A leucine near the end of the target's first helix lies where all three helices of the starting minibinder meet the target. The target is a ketosteroid isomerase-like enzyme from Alphaproteobacteria, possibly one domain of it. All structures here, and every gain, loss or tie in binding, are computed rather than measured.

Target sequence: MRLIRRAALAALLALTGSCSAAPSATEAIERLAHDTYVAAINSNDADTLLADLTDDVVYQAPGAPEVVGKAAVGEWVRSYLATYRTKWEKTSLGFTVAGDWAFERYTYKVADTDKVTGTVITDVGKGINVFRKGKDGKWRVALDGWSSDRPVS

Starting binder: SEIEEIRKLLEKLQKVVEGTIEVNDIFMPQNPDIYEEYAKLVKELKKVVDKAIEVLDTGTEEELEKIQKELEKLAAEISKAKREMLRKIQKRNQ

Predicted complex (target, then binder):
Amino acid sequence: MRLIRRAALAALLALTGSCSAAPSATEAIERLAHDTYVAAINSNDADTLLADLTDDVVYQAPGAPEVVGKAAVGEWVRSYLATYRTKWEKTSLGFTVAGDWAFERYTYKVADTDKVTGTVITDVGKGINVFRKGKDGKWRVALDGWSSDRPVS
Amino acid sequence: SEIEEIRKLLEKLQKVVEGTIEVNDIFMPQNPDIYEEYAKLVKELKKVVDKAIEVLDTGTEEELEKIQKELEKLAAEISKAKREMLRKIQKRNQ
């Protein structure tokens, strides 16, 4: 009996390490979806970024009409990455899962370095991501809508 | 009692195992090479934990000793697989 207790404690420690609990399913989906997308953006590789998007993805960027569908978003992404080396820091402020859908409220900081001039353009702001779980079990970005916190002048 | 304390521990372990399987099932489709070995071992642990709870009161000394040895073995294997999984995650994220 004492040895079973010891073995069970060892197994529990192996699963949790120093932490008392594993993440919830919602926390796991948040970690997966958020971190995958941020890493894909920061790869500065259009194919990597597009692989994390749904076929019907929508981008709603500051000061511009929305861009609809993976083909059009792909053109937008390739143009952006041809011009800039980008670095995004995103912080999740809330994440909700509803079946095969999830949505996230976030804030961001971005630094874009012009590849020709070396000029660095920065921004700070907020946005909403919508994610969808595909039939293949992968979570992808279905919508990214963001706006700057800086005044328009 | 000692048996009731062990039962509570095994039931806590069972809940953690079931939650771990759920999380692994979320991560596996996008990262099968990172999570496959860890996920396999956790599923094996579930079988052993379920059996331990089932036979804790009624099992022979031989059955309980076998379960204890299986739990110890899986704990060690899972610790190793978890370190490898975390190393692969860190390498991917640079």

That leucine is target Leu15, on a helix rich in alanine and leucine. The site continues onto a second helix, around Ala28 and Leu32, and a nearby strand beginning at Gly137. Mutations always refer to the binder.

In the first trial, Gln68→Glu leaves the binder's predicted hold on the target about as it was. Glutamate has much the same shape as glutamine and rests on the same target residues, Leu3 and Ile4, although binder Glu72 loses contact with target Ala7. The starting binder remains the best design so far.

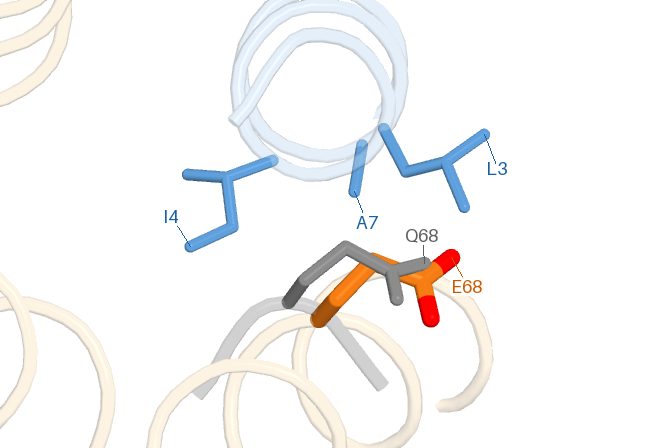
Gln68→Glu beside target Leu3, Ile4 and Ala7, with the old side chain gray, the new one orange and the target's residues blue. Throughout, dashed lines are the polar contacts of just the one model drawn; the description keeps to bonds found in a majority of the models.

Ser79→Pro appears to leave predicted affinity where it was. The serine in the third helix only grazes target Ala14, whereas proline packs against it. Binder Ile78 also gains target Leu15, but binder Glu2 loses target Met1. These shifts may offset each other, and the mutation is not kept.

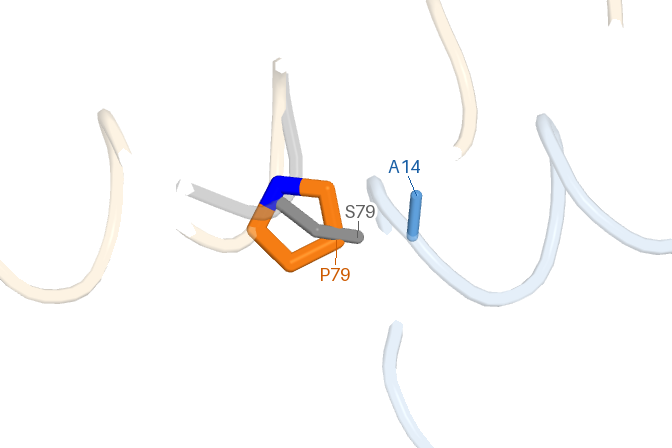
Ser79→Pro beside target Ala14.

Glu22→Met/Gln30→Glu is predicted to be detrimental to binding. Originally, Glu22 lies against target Ala25, and Gln30 against target Leu32 and Lys138. The variant cannot be placed reliably on the target, and this trial does not separate the two mutations.

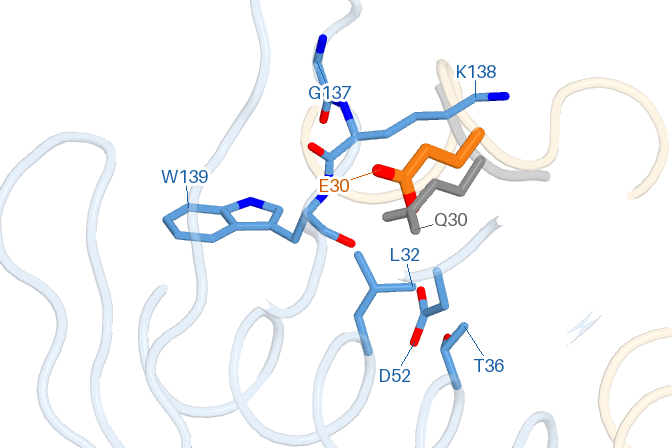
Gln30→Glu, with the variant laid onto the earlier pose, near target Leu32, Asp52, Lys138 and Trp139.

Under Thr20→Ile/Leu71→Ser, modelled binding is severely impaired. Thr20 only brushes target Leu15, while Leu71 covers target Ala7. No dependable pose emerges. A small polar serine could leave the alanine poorly covered, but the isoleucine may also contribute.

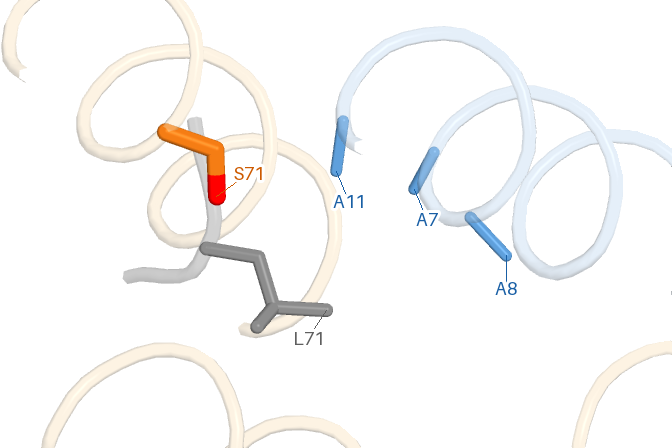
Leu71→Ser beside target Ala7, Ala8 and Ala11.

The Val23→Pro variant is predicted to be a weaker binder than the best design so far. The valine sits on target Pro23 and Ala28, and without it the binder's position is uncertain. Proline lacks a backbone NH and may distort the first helix where it meets these residues.

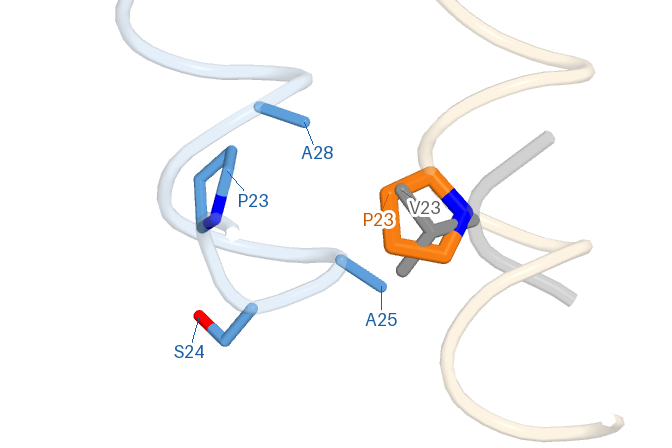
Val23→Pro beside target Pro23, Ser24, Ala25 and Ala28.

With Phe27→Thr/Lys82→Asn, the binder is expected to hold the target less firmly. Phe27 contacts target Ala28 and Leu32, and Lys82 hydrogen-bonds to the backbone of target Leu15. The variant has no trustworthy pose. Asparagine may be too short to reach that backbone, though neither mutation is tested alone.

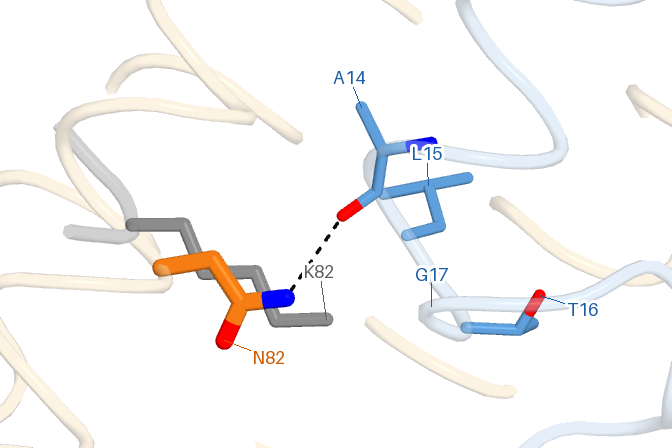
Lys82→Asn beside target Ala14, Leu15, Thr16 and Gly17.

Leu13→Val/Phe27→Gly tightens the predicted hold on the target. Valine keeps target Ala8 and Leu12 but gives up Ala11, and glycine only skims Leu32, where phenylalanine lay on both Ala28 and Leu32. Lost contacts do not explain a gain, although less bulk might let the first helix seat better. The pair is carried forward in the new best design so far.

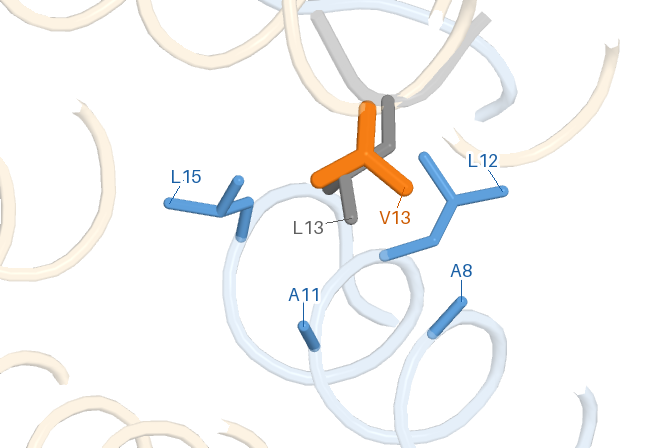
Leu13→Val beside target Ala8, Ala11, Leu12 and Leu15.

Gln30→Glu, now on its own, leaves computed affinity far lower. In the best design so far, Gln30 lies against target Leu32 and Lys138 and hydrogen-bonds to the backbone of Trp139. The variant cannot be positioned with confidence. Glutamate cannot donate a hydrogen bond as the amide can, and its charge may be unwelcome near target Asp52. Either explanation also fits the earlier loss with this mutation.

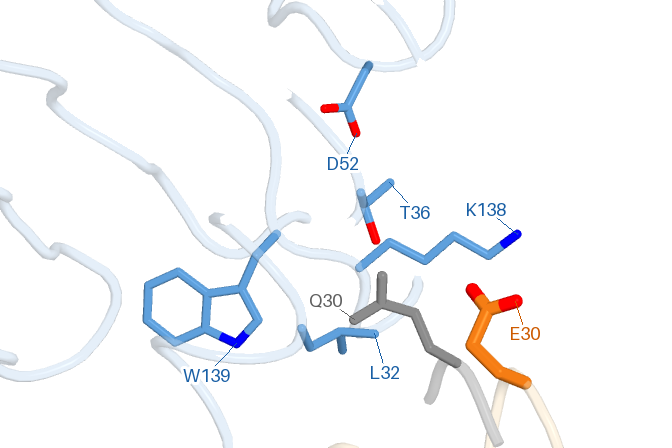
Gln30→Glu among target Leu32, Thr36, Asp52, Lys138 and Trp139.

Val17→Ala/Pro29→Arg is predicted to work against binding. Position 17 only grazes target Leu15 in either form. Pro29 fits against target Gly137, whereas arginine makes just glancing contact with Leu32, Asp136 and Gly137. Binder Glu22 and Ile26 lose target Ala25, while binder Val23 gains it and Ile26 gains Leu32. The compact proline may suit the glycine better, but the alanine's share is unknown.

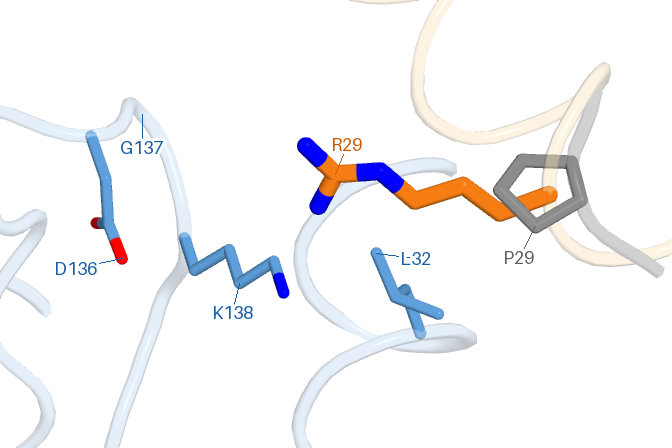
Pro29→Arg, with the old binder laid onto the new pose, near target Leu32, Asp136, Gly137 and Lys138.

Under Val17→Tyr/Tyr38→Ala/Val42→Phe/Gln68→Phe, predicted binding deteriorates sharply. Before mutation, Val42 rests on target Leu15, Val17 and Tyr38 brush it, and Gln68 meets target Leu3 and Ile4. No reliable pose remains. New aromatic rings could crowd the space around Leu15, but no single mutation can be blamed.

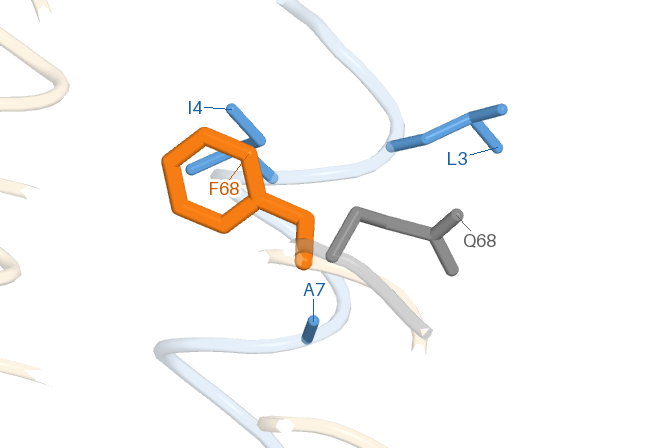
Gln68→Phe, with the variant laid onto the earlier pose, beside target Leu3, Ile4 and Ala7.

The Leu9→Val/Glu72→Ile variant is modelled as a weaker binder than the best design so far. Valine keeps target Ala8 and Leu9 but no longer reaches Arg5. Glu72 forms a salt bridge with target Arg6 and touches Ala7, whereas isoleucine makes no lasting contact. Binder Glu5 also loses its salt bridge to target Arg5, and binder Glu22 leaves target Ala25. Poorer pairing with the arginines may contribute.

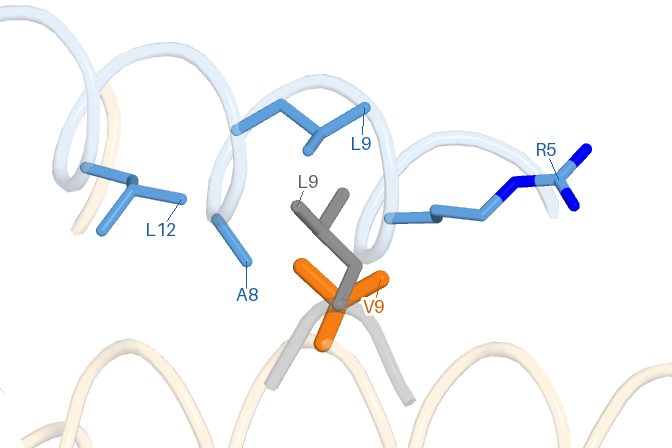
Leu9→Val beside target Arg5, Ala8, Leu9 and Leu12.

With Ile6→Val, the binder is predicted to grip the target more firmly. The smaller side chain keeps target Met1 and Arg5, and binder Asn93 gains contact with target Asp35. The Glu5 salt bridge and the Glu22 contact disappear here too, so neither seems essential. The local contacts do not explain the gain. Val6 is carried forward in the best design so far.

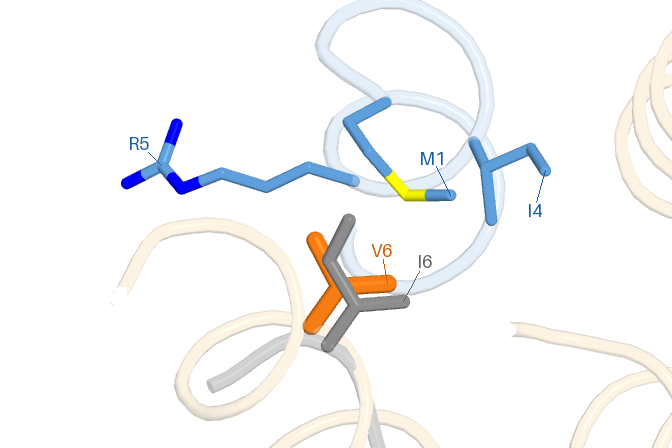
Ile6→Val beside target Met1, Ile4 and Arg5.

Ile26→Val/Asn31→Phe/Val42→Leu/Leu86→Glu tightens the modelled hold on the target. Position 26 trades target Ala25 for Leu32 while keeping Ala28 and Ile29. Asn31 only skims Leu32, whereas phenylalanine lies across Leu32 and Thr36. Position 42 still grazes target Leu15, and position 86 stays clear of the target. Binder Val17 gains Leu15, and binder Val23 loses Ala28. Fuller nonpolar cover of Leu32 is a plausible cause, and all four mutations join the best design so far.

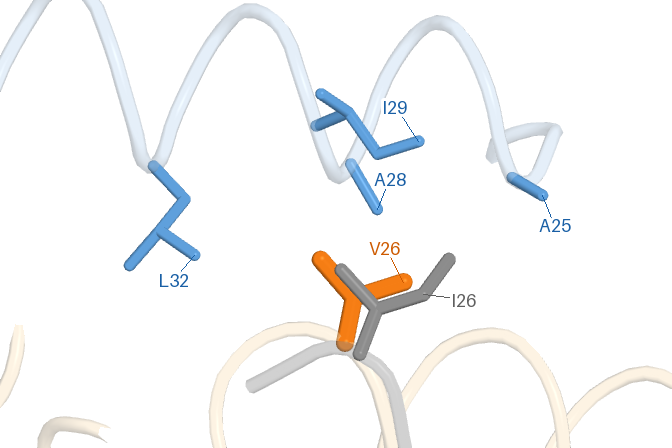
Ile26→Val beside target Ala25, Ala28, Ile29 and Leu32.

Phe31→Lys leaves predicted affinity much lower. The ring that covers target Leu32 and Thr36 gives way to a flexible, charged side chain, and the pose becomes uncertain. This supports a role for nonpolar packing at position 31, although it does not show how much of the preceding gain comes from phenylalanine.

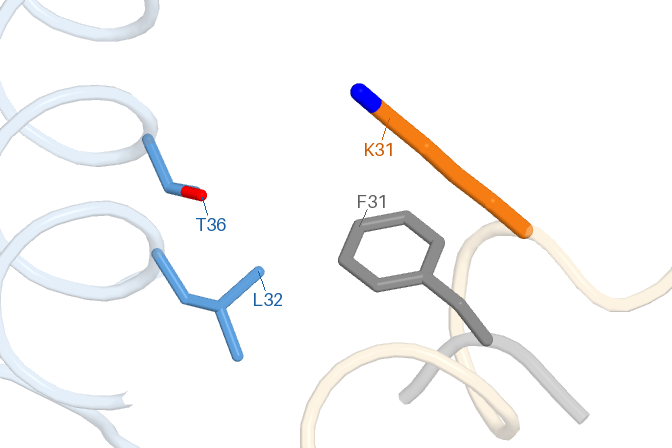
Phe31→Lys beside target Leu32 and Thr36.

Glu2→Met/Arg92→Ala is expected to be highly detrimental. Methionine keeps target Met1 but cannot form the salt bridge that Glu2 makes with target Arg5. Alanine loses the light contacts of Arg92 with target Leu32, Asp35, Thr36 and Ala39. Both ends of the interface are affected, and either could account for the loss.

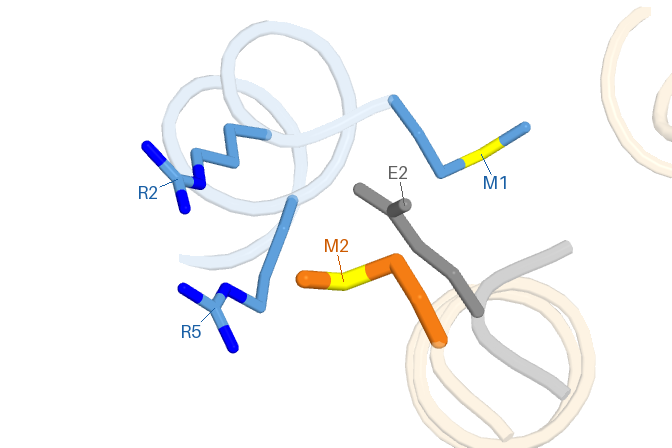
Glu2→Met beside target Met1, Arg2 and Arg5.

Under Val13→Leu/Gly27→Leu/Gln68→Arg/Lys82→Arg, computed binding is greatly impaired. Leu13 regains target Ala11, Arg68 keeps Leu3 and Ile4, and Arg82 hydrogen-bonds to the backbone of both Ala14 and Leu15. Leu27, however, finds no steady partner. Binder Val26 loses target Leu32, Gln30 loses its bond to Trp139, and Phe31 loses Thr36. Added bulk may displace this end of the binder, though the mutations are not separated.

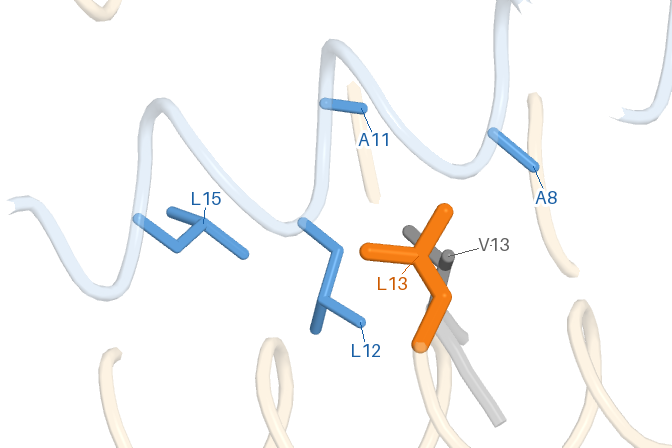
Val13→Leu beside target Ala8, Ala11, Leu12 and Leu15.

The best design overall carries Ile6→Val/Leu13→Val/Ile26→Val/Phe27→Gly/Asn31→Phe/Val42→Leu/Leu86→Glu. It is predicted to bind far better than the starting binder, with a confidently modelled interface.

Final binder: SEIEEVRKLLEKVQKVVEGTIEVNDVGMPQFPDIYEEYAKLLKELKKVVDKAIEVLDTGTEEELEKIQKELEKLAAEISKAKREMERKIQKRNQ

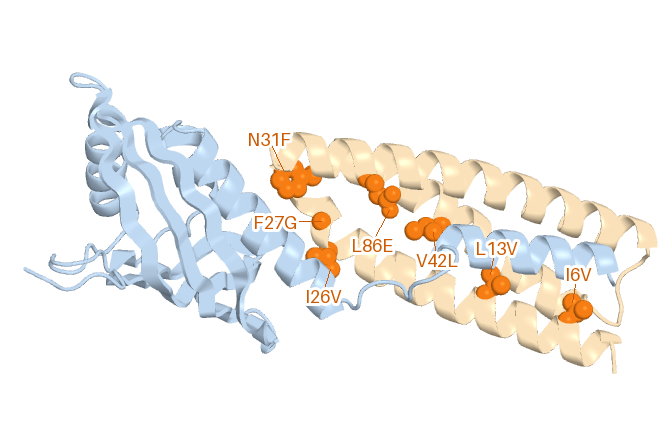
The whole final complex, with the target pale blue, the binder pale orange and the side chains that differ from the start as orange spheres.

The predictions favor a binder that cradles the target's first helix with aliphatic side chains: valines at 6, 13, 16 and 17, leucines at 9, 45 and 71, and Ala75 and Ile78. At the edges, the favored design keeps Glu2 paired with target Arg5 and Lys82 bonded to the backbone of target Leu15. Around target Leu32, the clearest preferences, each tested by a single mutation, are the neutral amide of Gln30, which reaches the Trp139 backbone, and the nonpolar ring of Phe31. Val26, Gly27 and Pro29 accompany them, on evidence from combined mutations only. Glutamate at 68 and proline at 79 appear tolerated. The predictions argue against glutamate at 30, lysine at 31 and proline at 23 and, less certainly, against crowding target Leu15 with aromatic rings or restoring bulk at 13 and 27.